# Recognition of a bacterial isomerase by a nanobody

The target was 5-carboxymethyl-2-hydroxymuconate isomerase from Robiginitomaculaceae.

Target sequence: MPHIIVEHSKGIAKTLYIQRLLGHLHEAAMAMPALPTGGIRTRAQSFERYRVGDGVLGREFIYITVRIGQGREDATKREIGDVLFKVLTDFTKEHFDAGNPLSLGLELQEIKKDWTWKKNNIHDIIKGTSNG

Starting nanobody (VHH): QVQLVESGGGLVQAEGSLRLSCLVSGDVSSIKMMGWYRQAPGKQREFVARIFSFGMIDYADSVRGRFTISKDNSKKTLYLQMGSLQPEDTAVYYCRLMTGKEYWGQGTQVTVSS

Folding the sequences together gives this model.
């Protein structure tokens, strides 16, 4: 059950369309077999009150937390992090090229098998609408 | 039905070049990713290169700068231009397509002699 959680400063949303970033992250996640499509949850939260770095106004951030079930190999986890972070860096390239201050990050976290509860019919619905 | 057919493999000397093609046939909607993978004898299949639907291209470190992935939507064909080939690039190369569902081609052999 993959979570892709984007936290960002409200200020960055003035120049970047966060919904498009979510679309790109979600599509990249769907293309990785280790991330079962019916379980992917991609979302964003905007922070109105924040400081970044030295605290000067106009410093912005985007941070991605990826949460996946435990048990995947390190190489697979590295691939997930690398792909999703590349989506973010490609998405923000023009912002950095313009010299605008921005702090990016991504963290991958594992969900312990014994401490998660799930009920989800989306896998079945997708299978029922897909011919294979 | 969806089918992927690779071609362009063969025997080539080290430092040589090859261009692989993957023809996509059938009715395919909502392509999320197209890519190339390879498998050497006795090894796991490994990622080589891919193009995501939103235009991002990703390469394995071992091939970055030597291989170029591209596609021609009008011909429904994915390409892999392989340059500066080395013996360690010897493998069966597979085309992969993802829509939410996974499709693989039959593979094409690339052999690089020293």
């Amino acid at each position: 059950m993959p979570h892709i959680i984007v936290e960002h400063s409200k200020g960055i949303a003035k120049t970047l369309y966060i919904q498009r970033l979510l679309g790109h992250l979600h599509e990249a996640a769907m293309a990785m077999p280790a991330l079962p499509t019916g379980g992917i949850r991609t979302r964003a939260q905007s922070f109105e009150r924040y400081r970044v770095g030295d605290g000067v106004l106009g410093r912005e951030f985007i941070y991605i937390t990826v949460r996946i079930g435990q048990g995947r190999e390190d190489a697979t986890k590295r691939e997930i992090g690398d792909v999703l972070f590349k989506v973010l860096t490609d998405f923000t390239k023009e912002h950095f090229d313009a010299g605008n201050p921005l702090s990016l990050g991504l963290e991958l976290q594992e969900i312990k098998k014994d401490w998660t509860w799930k009920k989800n019919n989306i896998h079945d619905i997708i299978k029922g609408t897909s011919n294979g | 039905q969806v089918q992927l057919v690779e071609s362009g493999g063969g025997l080539v000397q080290a430092e040589g070049s090859l261009r692989l093609s993957c023809l996509v046939s059938g009715d395919v909607s909502s392509i999320k990713m197209m890519g190339w993978y390879r498998q050497a004898p006795g090894k796991q299949r490994e990622f080589v290169a891919r193009i995501f639907s939103f235009g991002m291209i990703d390469y394995a470190d071992s091939v970055r700068g030597r291989f170029t992935i591209s596609k021609d939507n009008s011909k429904k064909t994915l390409y892999l231009q392989m340059g500066s080939l080395q013996p360690e690039d010897t493998a069966v190369y597979y085309c992969r397509l993802m829509t939410g569902k996974e499709y693989w081609g039959q593979g094409t052999q690339v052999t690089v002699s020293s």

The target site comprised two helical stretches, one bearing H24, E27, A28, M30 and A31, the other E79, V83, K86, V87 and D90, together with loop residues M32 and P33. It offered a largely nonpolar surface accompanied by charged side chains.

In the starting binder, numbered sequentially rather than by an antibody scheme, F52, F54 and M56 of CDR2 covered the helices, while R50 paired with target E79. CDR1 lay against target M30 and A31, and CDR3 against A31 and P33.

All structures, and all gains, losses and neutral effects, were computed rather than measured. Each design was built from and compared with the best so far, called the parent sequence.

## Design 1: S53->V

When S53->V was introduced, the predicted verdict for binding was essentially no change. The CDR2 serine had hydrogen-bonded to target E27, which valine, lacking a hydroxyl, only grazed. Elsewhere, binder Y37 and R96 engaged target E79 and binder M98 met target M32, while binder M33 left target A31. The hydrogen bond was apparently dispensable or compensated. The mutation was not kept.

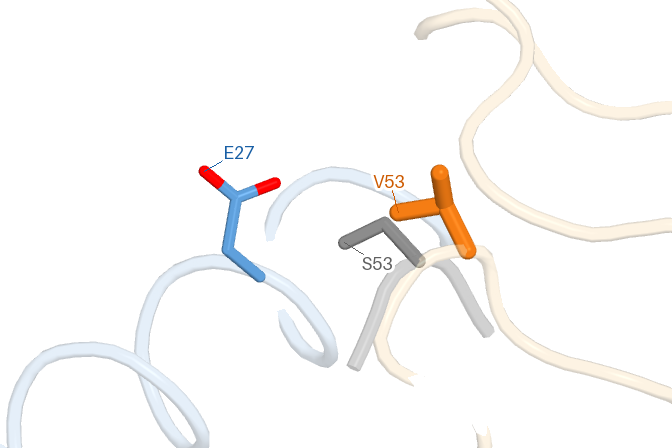
S53->V beside target E27, with the old side chain in gray, the new in orange and the target in blue. Dashes in these pictures mark polar contacts in a single prediction; the description keeps to bonds found in a majority of the models.

## Design 2: M33->Y

Per the model, M33->Y greatly lowered affinity for the target. The CDR1 methionine had rested on target A31, whereas the variant could not be placed reliably on the target. A rigid aromatic ring may have been too bulky for a space that a flexible chain could occupy. Methionine stayed.

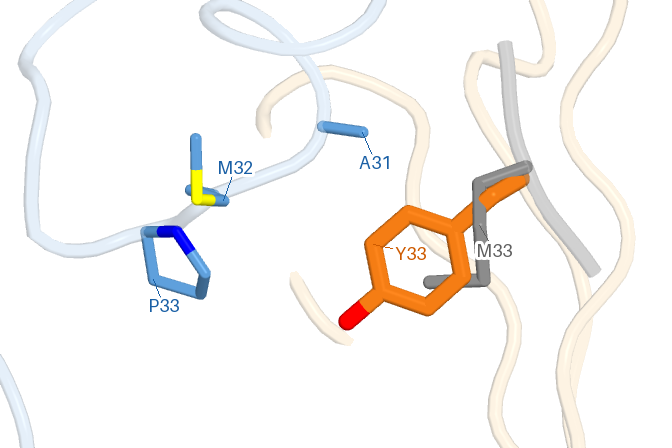
M33->Y with target A31, M32 and P33.

## Design 3: M34->L and T99->P

After M34->L and T99->P, the predicted affinity was higher. Binder position 34 in CDR1 made no persistent target contact with either side chain. In CDR3, threonine had likewise made none, and proline only brushed target M30. These contacts hardly explained the gain, which might have reflected loop conformation. Neither mutation could be credited alone, and both entered the parent sequence.

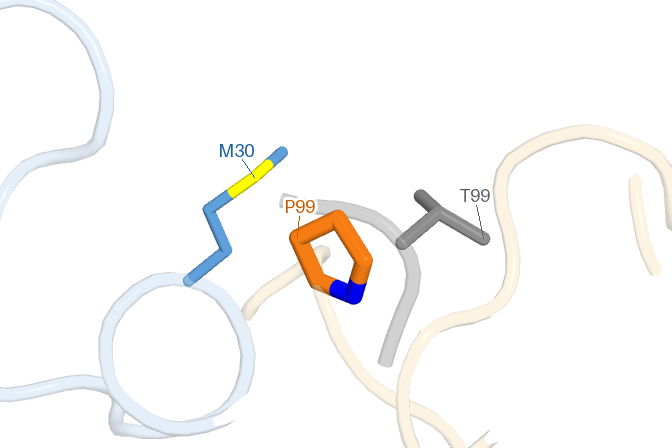
T99->P near target M30, with the old binder superimposed on the new pose.

## Design 4: S53->L

In modelled binding, the S53->L variant was severely impaired. The serine that had hydrogen-bonded to target E27 was gone, and no convincing complex emerged. Since valine had been tolerated earlier, the longer reach of leucine was a likelier cause than the missing hydroxyl. Serine was retained.

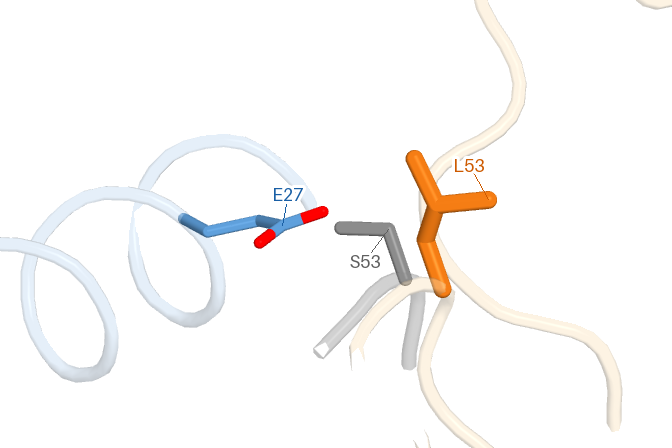
S53->L beside target E27.

## Design 5: F54->L

The predicted affinity conferred by F54->L trailed far behind that of the parent sequence. This CDR2 phenylalanine had spanned both helical stretches, contacting target H24, E27, A28 and V87. With leucine, the binder's placement became uncertain. Hydrophobicity alone seemed insufficient where a broad, flat ring had lain, and the mutation was discarded.

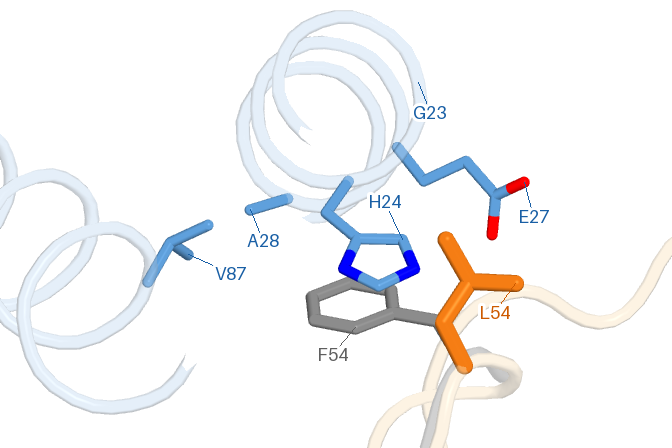
F54->L, with the variant overlaid on the earlier pose, among target G23, H24, E27, A28 and V87.

## Design 6: F52->L

Variant F52->L gave a predicted loss of affinity. The CDR2 ring had covered target A28, A31 and V83, but leucine reached only A28. Binder F54 also lost target V87, and binder M98 lost target A31. Such small target side chains probably needed a large partner to fill the space between them. Phenylalanine stayed.

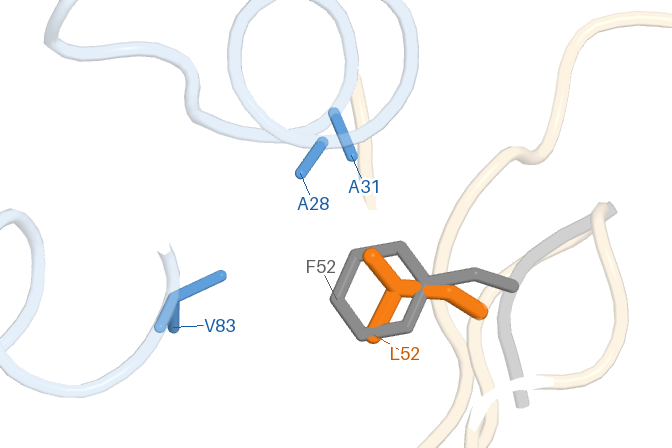
F52->L with target A28, A31 and V83.

## Design 7: F54->W

With F54->W, the computed verdict for binding was severe impairment. No dependable arrangement replaced the phenylalanine's fit against target H24, E27, A28 and V87. Tryptophan preserved aromaticity but added bulk. Together with the leucine result, this suggested a requirement for a particular size and shape, and the parent sequence stood.

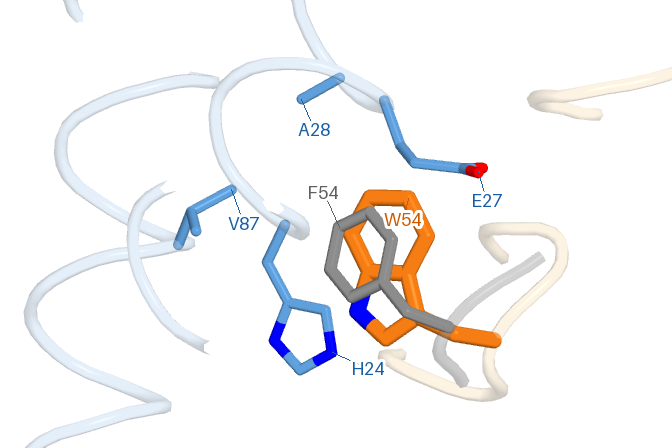
F54->W among target H24, E27, A28 and V87.

## Design 8: P99->Q

According to the model, P99->Q boosted affinity for the target. Proline had skimmed target M30, while glutamine made no lasting contact of its own. Binder K32, however, gained a salt bridge to target E27 and packing against A31. Releasing proline's constraint on the CDR3 backbone may have let the loops settle differently. Q99 was carried forward.

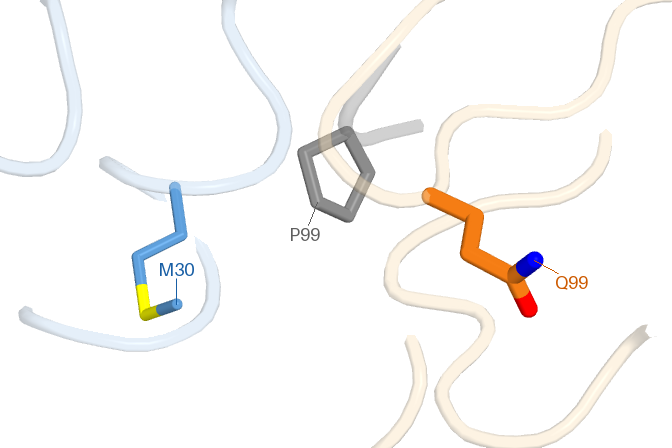
P99->Q near target M30.

## Design 9: M33->I

After M33->I, the computed affinity was higher. Isoleucine rested on target A31 as methionine had, but the binder shifted. Its I31 settled against target E27 and M30, and its framework Y37 hydrogen-bonded to target E79, while its K32 gave up the salt bridge and packing. The compact, beta-branched side chain may have seated CDR1 more favorably. I33 joined the parent sequence.

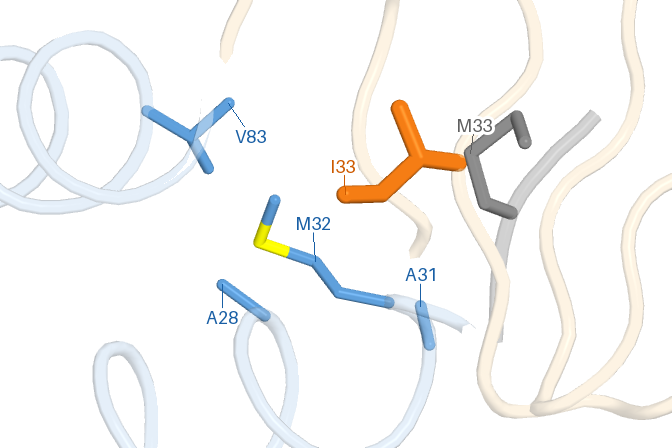
M33->I with target A28, A31, M32 and V83.

## Design 10: E102->Y

In predicted binding, the E102->Y variant was about unchanged. Both side chains at this CDR3 position lay against target P33. Binder R50 gained a salt bridge to target E79 and binder M98 met target M32, but a backbone hydrogen bond between binder G100 and target M30 disappeared. These changes may have cancelled, and glutamate was retained.

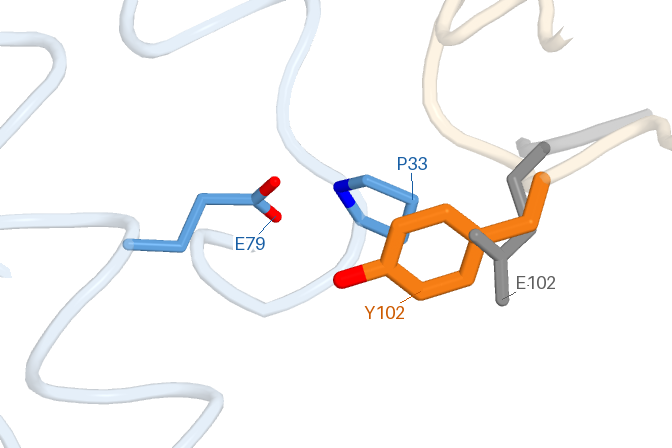
E102->Y with target P33 and E79.

## Design 11: I33->L

The modelled affinity conferred by I33->L fell far below that of the parent sequence. Leucine scarcely reached target A31, where isoleucine had packed. Binder I31 lost target E27 and M30, and binder R50 lost target V83, although binder K32 returned to target M30 and A31. Because leucine and isoleucine are isomers, shape probably mattered more than volume. Isoleucine stayed.

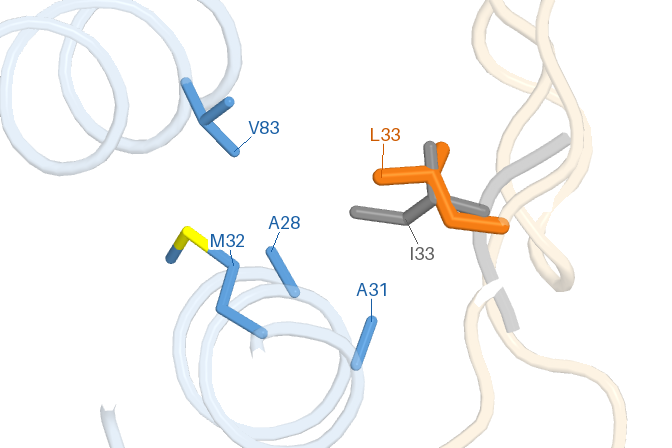
I33->L with target A28, A31, M32 and V83.

## Design 12: R96->L

Variant R96->L showed a predicted loss of affinity. The CDR3 arginine had formed a salt bridge with target E79, whereas leucine found no stable partner. Binder E102 now lay close to E79, so the mutation plausibly exchanged an attraction for repulsion between carboxylates. It was not adopted.

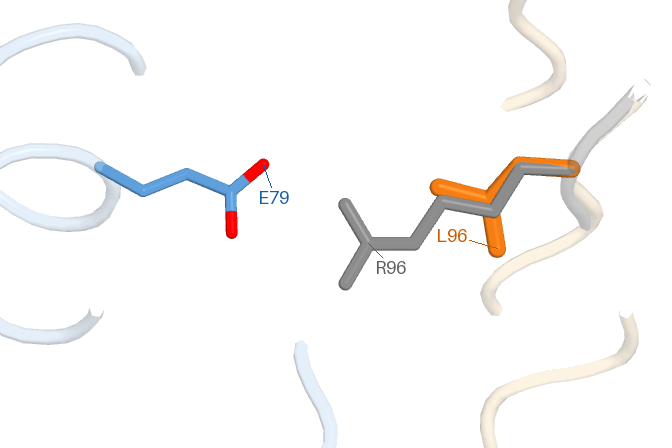
R96->L near target E79.

## Design 13: R96->K

When R96->K was introduced, the predicted verdict was impairment. Lysine preserved the salt bridge to target E79, yet binder E102 again approached that residue and lost its packing on target P33. The backbone bond from binder G100 to target M30 also vanished. Charge alone appeared inadequate, perhaps because arginine's broad guanidinium group also organized CDR3. Arginine was kept.

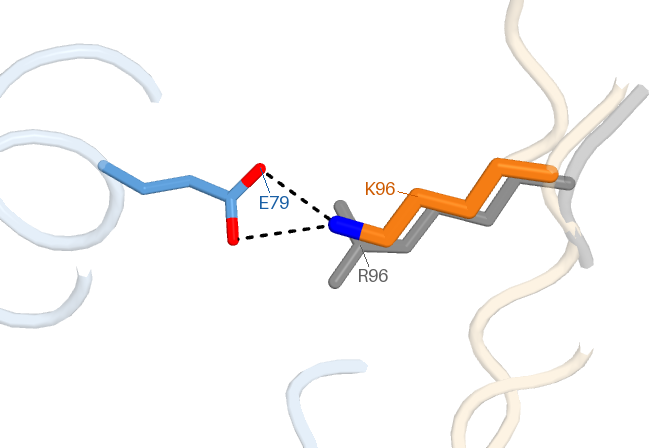
R96->K near target E79.

## Design 14: I33->W and R50->H

Per the model, I33->W with R50->H sharply lowered affinity. Tryptophan contacted target E27 as well as A31, while histidine in CDR2 gave up arginine's packing on target V83 and merely grazed A31. The binder moved, gaining contacts through its F52 and S53 but losing its I31 packing and the bond from its Y37 to target E79. Crowding at position 33 was plausible, although the effects of the mutations could not be separated. Neither was kept.

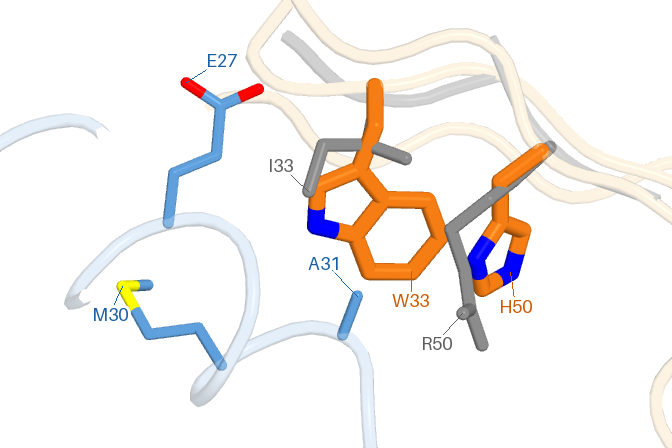
I33->W and R50->H with target E27, M30 and A31, the old binder superimposed on the new pose.

## Design 15: K32->Y

After K32->Y, the predicted affinity was higher. Like lysine, tyrosine at this CDR1 position made only glancing contact with target A31. Binder F52 lost target V87, and binder S53 lost its hydrogen bond to target E27, so the contacts did not explain the improvement. Y32 was carried forward.

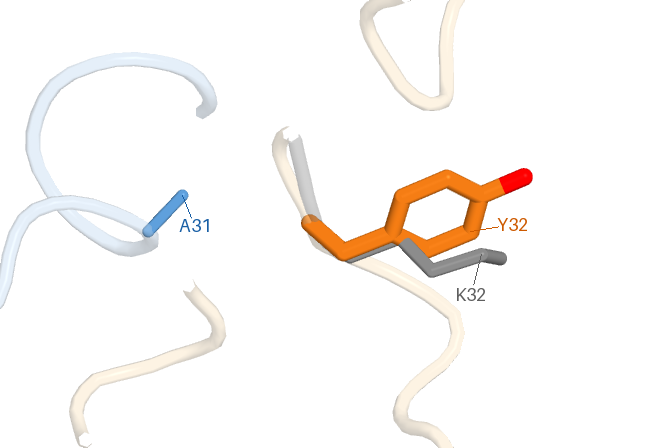
K32->Y near target A31.

## The resulting complex

Design 15 was the best overall, carrying K32->Y, M33->I, M34->L and T99->Q relative to the start. Its predicted binding was far better than that of the starting nanobody, and its interface was modelled with confidence.

Final sequence: QVQLVESGGGLVQAEGSLRLSCLVSGDVSSIYILGWYRQAPGKQREFVARIFSFGMIDYADSVRGRFTISKDNSKKTLYLQMGSLQPEDTAVYYCRLMQGKEYWGQGTQVTVSS

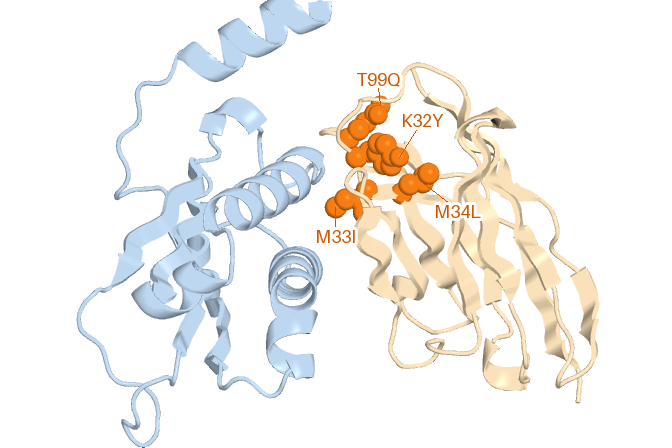
The final complex, with the target in pale blue, the binder in pale orange and the side chains that differ from the start as orange spheres.

## What the target asked of a binder

The predictions favored closely fitted nonpolar side chains over the helices: phenylalanine at binder position 52 against target A28 and V83, phenylalanine at 54 against target H24 and E27, and isoleucine at 33 against target A31. Binder I31 and M56 extended this packing, although neither was varied.

Target E79 was best served by arginine at binder position 96, accompanied by a hydrogen bond from binder Y37. In the final model, CDR3 also laid M98 and E102 against target P33 and bonded to the backbone of target A31 through the backbones of Q99 and G100. Tyrosine at 32 and glutamine at 99 were favored despite little side-chain contact, suggesting that peripheral positions offered room for gains.

The predictions disfavored leucine at binder positions 33, 52, 53 and 54, tryptophan at 54, tyrosine and possibly tryptophan at 33, and leucine or lysine at 96. Even conservative substitutions cost predicted affinity, so preserving hydrophobicity or charge appeared insufficient without the matching shape.